# Fitting a nanobody to the helical face of Cmr5

## The starting pose

The target is Cmr5 from Pseudomonadota, a small subunit of the type III-B CRISPR complex that cleaves RNA. Every structure and every binding judgement here is computed; none is measured.

Target (Cmr5): MTTQNLPTMDQERARFALARIEAISKKDAVIQAEVRRYINGLPALIHMNGLGQAMAFYRSKSKGDDKKETSHKLIYDILGLWLCGKDSKGRIFSSSNDLLAAITQSDMQHYMAAQNEAQAVLEWLKKFAVALLATEEAKHE

The binder is a nanobody, numbered sequentially along the chain shown.

Starting design: QVQLQESGGGLVQPGGSLRLSCAASGTTSFNQIYGWYRQAPGKERELVASIIDQDDMIYAESVEGRFTISRDNVKNTLYLQMNSLKPEDTAMYYCRDYKSKSWGQGTQVTVSS

Co-folded model of the target and the binder:
């Protein structure tokens, strides 16, 4: 049986996404359900409004400590870690560790690369979120 | 209620091979994600390999090219073929059903050097 290998970059996205979603799966069930729901919608939000506006929206929803704000912050930080992190295999930005700051300082080439990379890693984040994270209808609270 | 039972561990010389099995019961979900993890003494449990769907697999860098994860959907059994074993592969190996978050009891792999 020939085993298909993921492309090297796509395997790195999958490893990263699995690790991040596994960490969230240990959190409160309400946070898990919110993160699952938000990740499912984020690719469309980026497609419709672009990465910059999508991340500004998430940043604006990340200011407090309630569970919805915590859930938005988790997703914002995950994408920040992937696109800006010093040791990230998906690093696009070196100007700032804060994603929105890096986006606003970027040229068009880096911005479009980051938008494409965000969509690519979100495909894996979405797949794992659906598989691993609790839903609102779960009995566990 | 999902139950997982690992088997196939043992003592093997460096360069040898083992095939681990994980029998899963209590679930028939076609789209479940399974994985193998390992824990060496004094270390945290770490990912070895995951199977995401019929065609997608994830491997830790340390085992890529040497280990192969597979699943028999008829038997509902997850496998880990381990070739070219090294002393650093010595650990307790666990399978996991990601949907139920269940773990097995583990099977010991010892690579003597």
């Amino acid at each position: 049986m020939t085993t298909q290998n993921l492309p090297t970059m796509d395997q790195e996205r999958a490893r990263f996404a699995l690790a991040r979603i596994e960490a969230i799966s240990k959190k409160d069930a309400v946070i898990q359900a919110e993160v699952r729901r938000y990740i499912n919608g984020l690719p469309a939000l980026i497609h419709m409004n672009g990465l910059g506006q999508a991340m500004a929206f998430y940043r604006s929803k990340s200011k407090g400590d309630d569970k919805k704000e915590t859930s938005h912050k988790l997703i914002y930080d995950i994408l920040g870690l992937w696109l800006c992190g010093k040791d990230s295999k998906g690093r696009i930005f070196s100007s700032s560790n804060d994603l929105l700051a890096a986006i606003t300082q970027s040229d068009m080439q880096h911005y479009m690369a980051a938008q494409n990379e965000a969509q690519a890693v979100l495909e894996w984040l979405k797949k794992f979120a659906v598989a691993l994270l609790a839903t609102e209808e779960a009995k566990h609270e | 209620q999902v139950q997982l039972q690992e088997s196939g561990g043992g003592l093997v010389q460096p360069g040898g091979s083992l095939r681990l099995s994980c029998a899963a019961s209590g679930t028939t979900s076609f789209n479940q994600i399974y994985g193998w993890y390992r824990q060496a003494p004094g270390k945290e449990r770490e990912l070895v390999a995951s199977i995401i769907d019929q065609d997608d697999m994830i491997y830790a860098e340390s085992v890529e090219g040497r280990f192969t994860i597979s699943r028999d959907n008829v038997k509902n059994t997850l496998y880990l073929q381990m070739n070219s074993l090294k002393p650093e592969d010595t650990a307790m190996y666990y399978c996991r059903d990601y949907k139920s978050k269940s773990w097995g009891q583990g099977t010991q792999v010892t690579v003597s050097s």

In the modelled complex, the nanobody lies against helical parts of Cmr5. Its nonpolar center is built from binder Ile33 (CDR1), Ile52 and Ile58 (CDR2), which meet target Phe128 and neighbors such as Ala14, Leu18, Trp124 and Ala131. Tyr98 in CDR3 rests on target Leu18, Glu22 and Leu132. Charged and polar contacts surround this center: binder Asp56 pairs with target Lys127, Arg96 with Glu22, and Glu64 with Arg15. Tyr37 hydrogen-bonds to Glu22, the backbone of Tyr59 to Arg15, and the Lys101 side chain to the backbone of Ser25. Binder Glu61 sits close to target Glu12, a like-charged neighbor.

## CDR2 across the nonpolar center

The first mutant is I33V/I52T/I58Y. In the parent sequence, Ile33 touches target Phe128 and Ala131, Ile52 touches Trp124, Lys127 and Phe128, and Ile58 nestles among Ala14, Arg15, Leu18 and Phe128. Together the mutations are expected to hurt, and the parent sequence stays. The model cannot place this mutant reliably, so its new contacts are unknown. Threonine's polarity may suit the Phe128 region poorly, but the three changes cannot be separated.

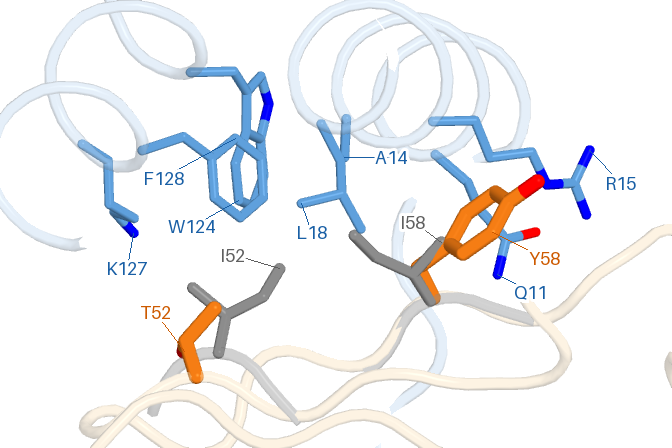
Close-up of I58Y and I52T laid onto the earlier pose, near target Arg15, Leu18, Trp124 and Phe128; old side chains are gray, new ones orange and target residues blue. Dashes in these pictures mark polar contacts in a single prediction; only those that persist from model to model count as bonds in the text.

Next comes D55T/Y59S/R96L. Asp55 has no steady contact, Tyr59 offers its backbone to target Arg15, and Arg96 forms a salt bridge with Glu22. Predicted affinity is lower, so the parent sequence is kept. Again no reliable placement emerges. Leucine cannot replace the positive charge facing Glu22, which probably contributes.

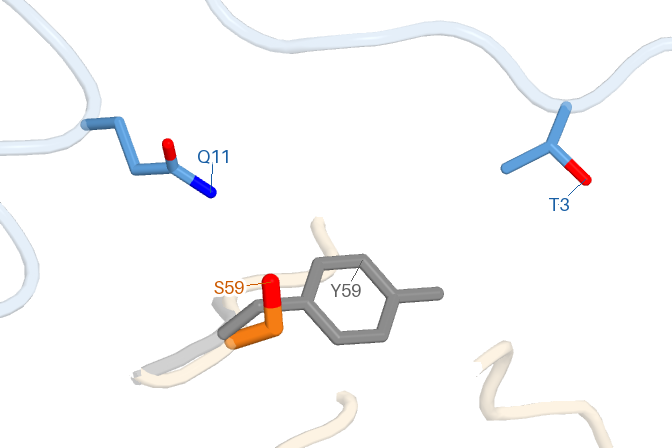
Close-up of Y59S laid onto the earlier pose, with target Thr3 and Gln11.

S50F changes a small CDR2 residue that only grazes target Leu18. This mutation is expected to hurt, and it is not carried forward. The position of Phe50 is uncertain in the model; a likely reason is that the large ring has too little room beside Leu18.

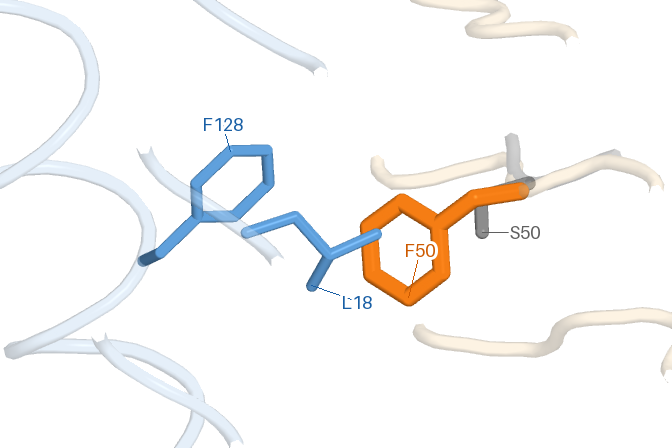
Close-up of S50F, with target Leu18 and Phe128.

I58D replaces the isoleucine that meets Ala14, Arg15, Leu18 and Phe128. Predicted affinity is lower, and the parent sequence stands. No dependable contacts can be read for Asp58. Since this mutation is alone, the loss belongs to it: a negative charge probably sits badly among mostly nonpolar neighbors, even with Arg15 nearby.

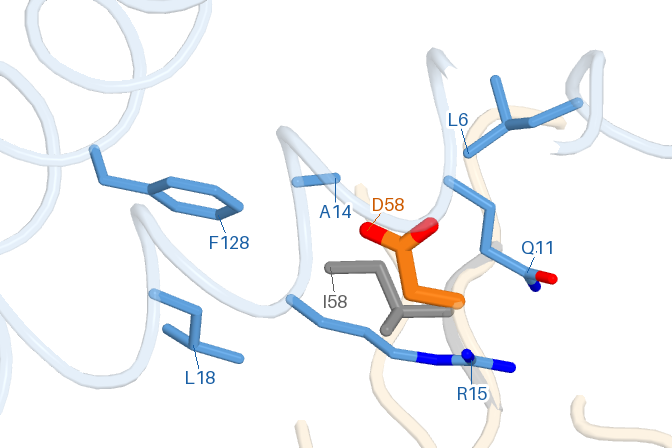
Close-up of I58D laid onto the earlier pose, with target Ala14, Arg15, Leu18 and Phe128.

## CDR3 beside Leu18, CDR1 beside Phe128

The mutant D56T/Y98L/K99V starts from an Asp56 that touches Trp124 and pairs with Lys127, a Tyr98 on Leu18, Glu22 and Leu132, and a Lys99 that lightly meets Ala131. The combination is expected to help and becomes the new parent sequence. Thr56 keeps Trp124 but gives up the salt bridge, Leu98 keeps Leu18, and Val99 grazes Ala131 and Leu132. Nonpolar side chains may suit this part of the target better than the originals, though no single mutation can claim the gain.

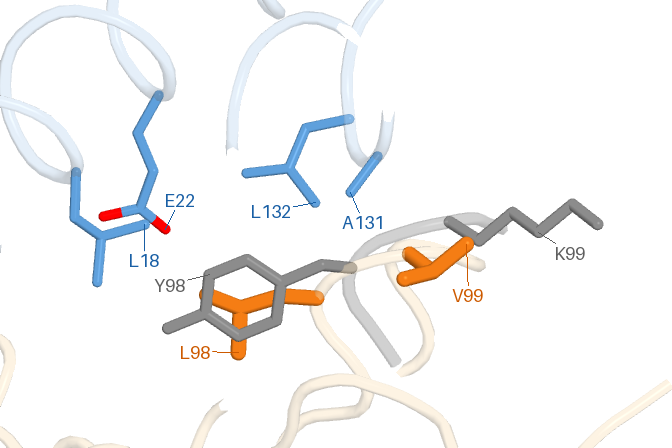
Close-up of Y98L and K99V, with target Leu18, Glu22, Ala131 and Leu132.

F30S/I33Y/Y34M alters CDR1. Only Ile33 has a steady contact, with target Phe128. Predicted affinity is higher, and this mutant becomes the parent sequence. Tyr33 now reaches both Phe128 and Ala131, while Ser30 and Met34 remain without steady contacts. An aromatic ring beside Phe128 is a plausible source of the gain, but the other two changes may also matter.

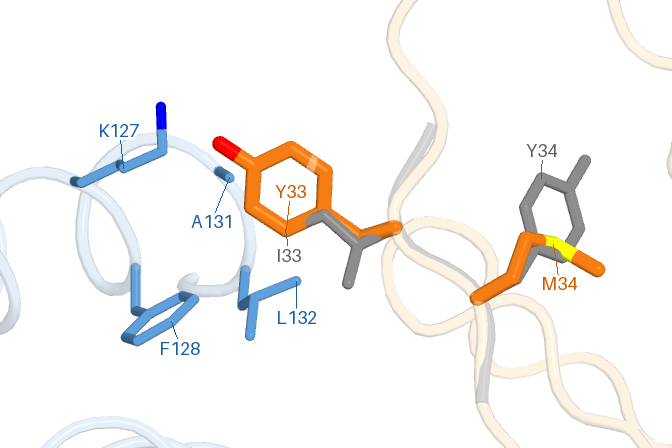
Close-up of I33Y and Y34M, with target Lys127, Phe128, Ala131 and Leu132.

## Polar partners around the rim

In the current parent sequence, Asp53 forms a salt bridge with target Lys127, the Tyr59 backbone bonds to Arg15, and Arg96 pairs with Glu22. D53S/Y59G/R96Q changes all three. It is expected to hurt badly and is set aside. The model gives no trustworthy placement. Two charged side chains that face opposite charges are replaced by neutral ones, a likely but unseparated cause.

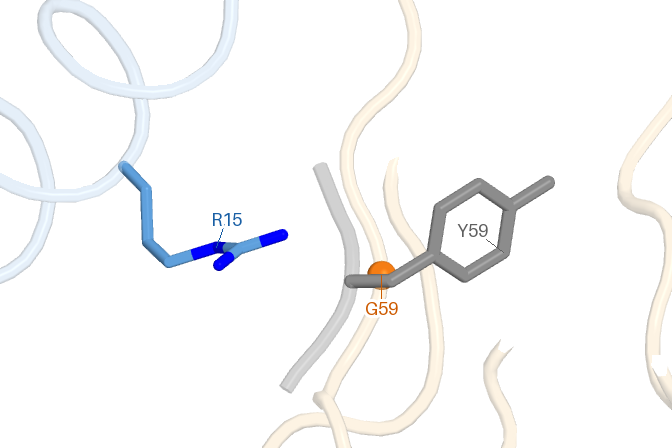
Close-up of Y59G, with target Arg15.

Y59F removes only the hydroxyl from Tyr59, whose backbone bonds to Arg15. Predicted affinity is essentially unchanged, and the parent sequence remains. Phe59 keeps the backbone bond, while the Lys101 side chain gains one to the backbone of Leu132. The hydroxyl therefore appears dispensable.

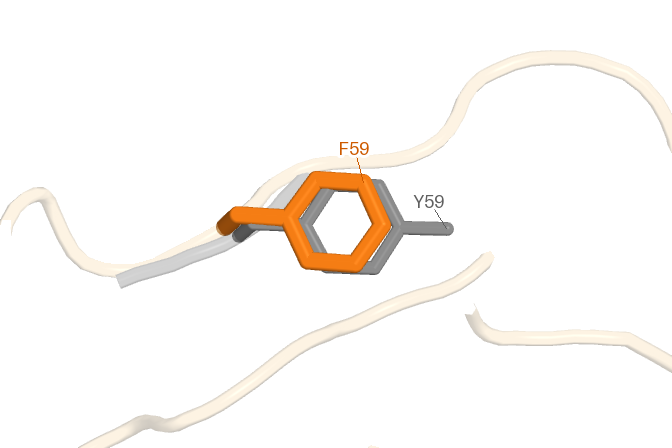
Close-up of Y59F, where no target residue is close enough to be drawn.

Y59D/V99Y/K101N touches the same backbone position along with two CDR3 residues: Val99, which skims Ala131 and Leu132, and Lys101, which lies lightly against Ser25, Gln32 and Leu132. Predicted affinity is much lower, so the mutant is dropped. With no reliable placement and three changes at once, the cause stays open.

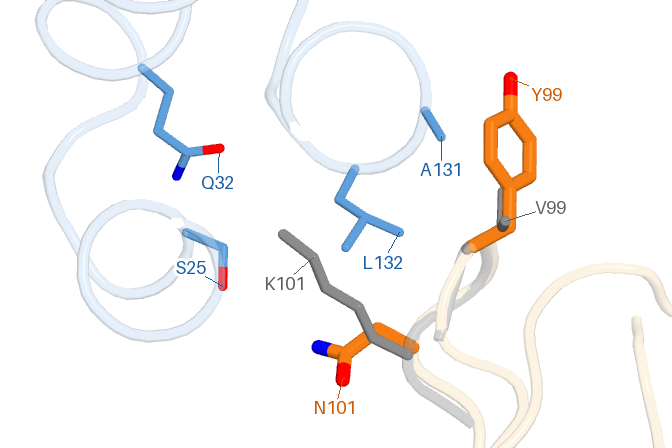
Close-up of K101N and V99Y laid onto the earlier pose, with target Ser25, Gln32, Ala131 and Leu132.

D53F tests the partner of Lys127 alone. The mutation is expected to hurt severely, and the parent sequence is retained. Phe53 makes no steady contact with the target. The simplest inference is that an uncharged ring cannot replace the salt bridge.

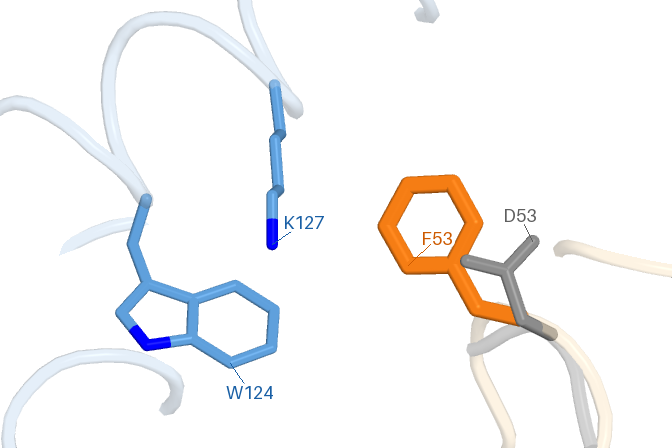
Close-up of D53F, with target Trp124 and Lys127.

S50R returns to the small serine near Leu18. Predicted affinity drops sharply, and Ser50 is kept. Arg50 has no dependable placement. Like phenylalanine at this position, arginine is far bulkier than serine, so limited space is a reasonable explanation.

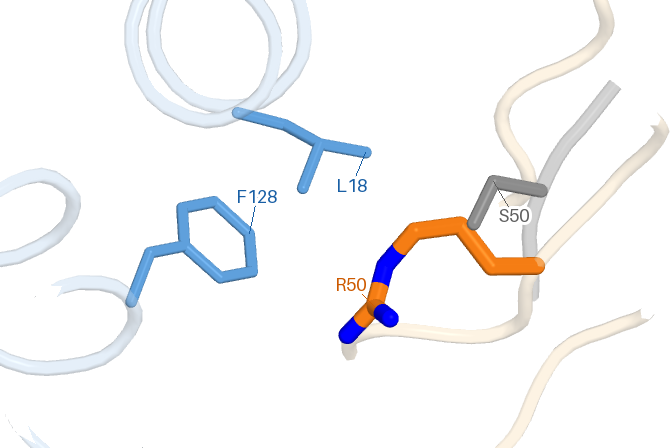
Close-up of S50R, with target Leu18 and Phe128.

## Side-chain shape and charge at the center

I52L/I58H/L98I alters three nonpolar residues: Ile52 on target Phe128, Ile58 on Ala14, Arg15 and Leu18, and Leu98 on Leu18 and Leu132. The combination is expected to hurt greatly and is not adopted. No contacts can be read with confidence. Histidine is more polar than isoleucine, which may count against it at position 58, but the effects remain entangled.

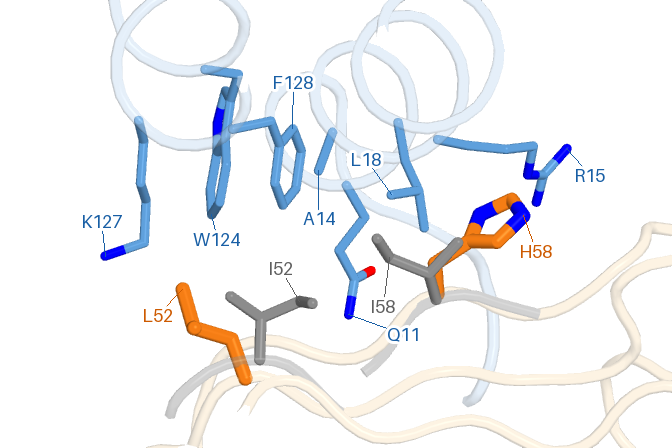
Close-up of I58H and I52L laid onto the earlier pose, with target Ala14, Arg15, Leu18 and Phe128.

T56A/I58F/V99L involves Thr56 on target Trp124, Ile58 on Ala14, Arg15 and Leu18, and Val99 near Ala131 and Leu132. Predicted affinity is far lower, and the parent sequence holds. The model again leaves the new side chains unresolved. All three mutations alter side-chain size, so a poorer fit is possible, with no way to say where.

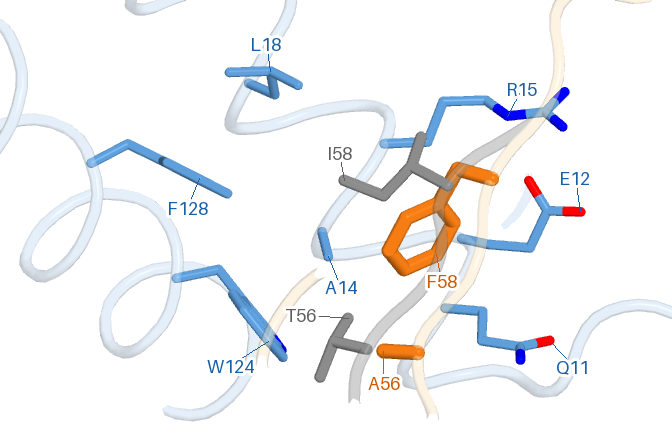
Close-up of I58F and T56A, with target Ala14, Arg15, Leu18, Trp124 and Phe128.

S50N/I52K/Y59F combines the grazing serine, the isoleucine on Phe128 and the residue whose backbone meets Arg15. It is expected to be strongly harmful, and nothing is carried forward. The placement is unreliable. Y59F alone is nearly neutral, so suspicion falls on the other two; a positive Lys52 seems a poor replacement for a nonpolar contact with Phe128.

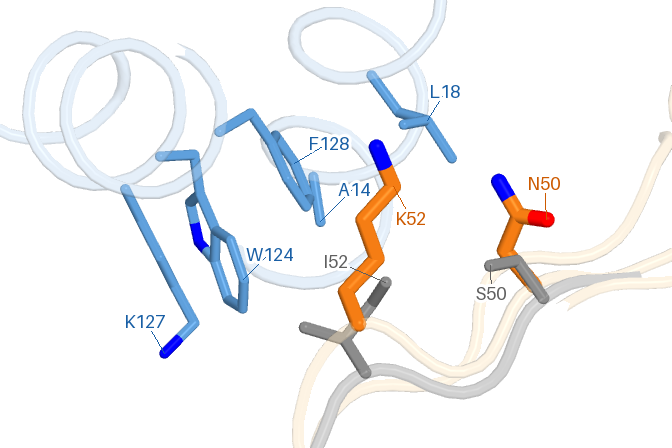
Close-up of I52K and S50N laid onto the earlier pose, with target Leu18, Trp124, Lys127 and Phe128.

Y33R replaces the tyrosine that meets Phe128 and Ala131. Predicted affinity is much lower, and Tyr33 stays. Arg33 cannot be placed with confidence. Here the mutation stands alone, and the likely problem is a charged chain taking the place of an aromatic ring against nonpolar neighbors.

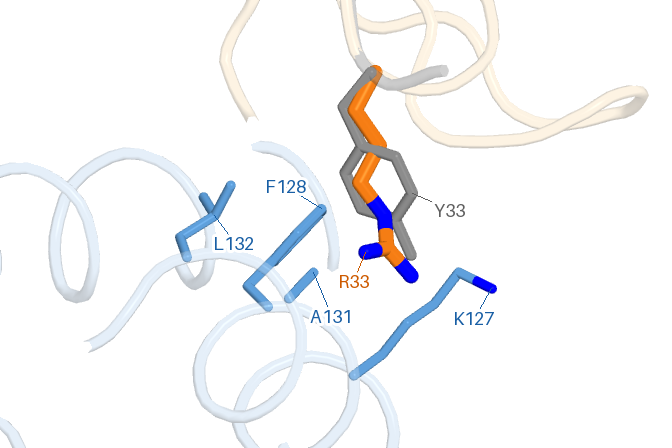
Close-up of Y33R laid onto the earlier pose, with target Lys127, Phe128, Ala131 and Leu132.

## The CDR3 tip and the residues behind it

S100R changes a CDR3 serine that has no steady contact with the target. The mutation is expected to help, and it enters the parent sequence. Arg100 also shows no steady contact, so the interface does not explain the gain.

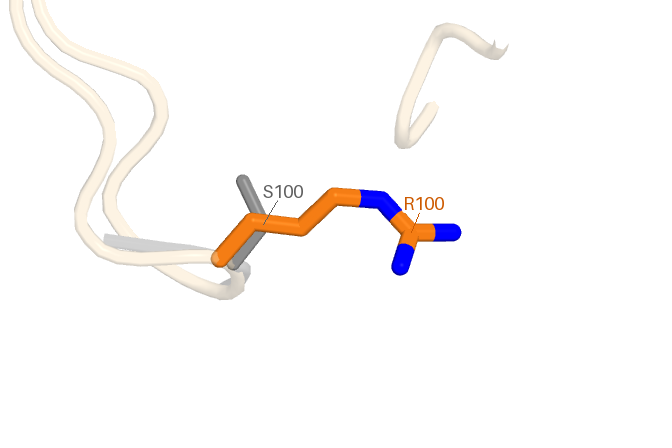
Close-up of S100R, where no target residue is close enough to be drawn.

Y33I/I52V/L98H addresses Tyr33 on target Phe128 and Ala131, Ile52 on Phe128, and Leu98 on Leu18. Predicted affinity is much lower, and the parent sequence is unchanged. Ile33 and Val52 still touch Phe128, though Ala131 is lost, and His98 meets Leu18 and Leu132 and hydrogen-bonds to Glu22. These contacts do not account for so large a drop.

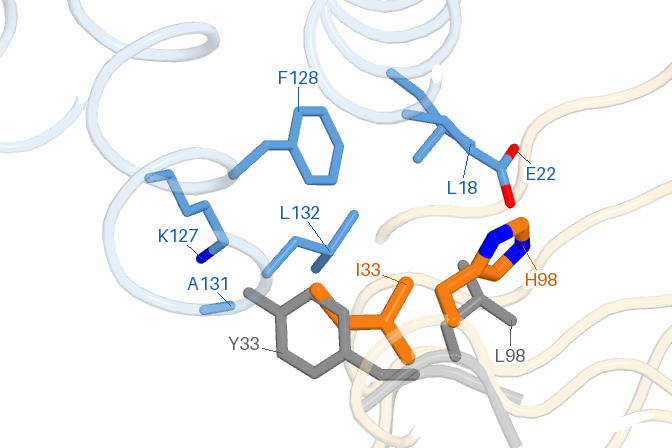
Close-up of L98H and Y33I, with target Leu18, Glu22, Phe128, Ala131 and Leu132.

## The assembled interface

The best design overall is the parent sequence carrying S100R. Its predicted affinity is far higher than that of the starting design, and the model is moderately confident in its interface.

Final design: QVQLQESGGGLVQPGGSLRLSCAASGTTSSNQYMGWYRQAPGKERELVASIIDQDTMIYAESVEGRFTISRDNVKNTLYLQMNSLKPEDTAMYYCRDLVRKSWGQGTQVTVSS

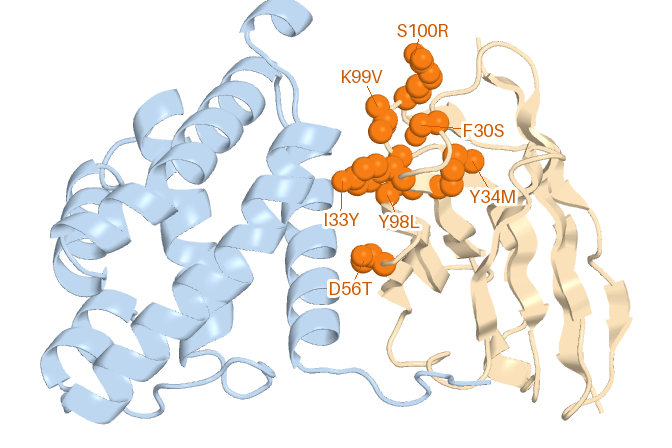
The whole final complex, with the target pale blue, the binder pale orange and the side chains that differ from the start shown as orange spheres.

## What this target wants from a binder

The predictions favor a nonpolar center facing target Ala14, Leu18, Phe128 and Ala131. Isoleucine at binder position 58 is the best choice tried: aspartate alone is unfavorable, and tyrosine, histidine and phenylalanine appear only in losing combinations. Ile52 likewise has no successful replacement, though none is tested alone. At position 33, tyrosine is favored and arginine is clearly disfavored. Leu98 and Val99 belong to a favorable combination, but their individual value is unproven.

Around that center, charge should be matched. Asp53 opposite target Lys127 has the firmest support, because phenylalanine alone is predicted to cost a great deal. Arg96 opposite Glu22 looks worth keeping, though it changes only alongside other residues. Glu64 opposite Arg15 and Tyr37 beside Glu22 are untested.

Position 50 favors a small residue, since both bulky single replacements are expected to hurt. Position 59 tolerates tyrosine or phenylalanine while its backbone meets Arg15. Arg100 is favored for reasons the contacts do not reveal. Overall, the predictions advise against placing charge in the nonpolar center, bulk at position 50, or a neutral side chain opposite Lys127.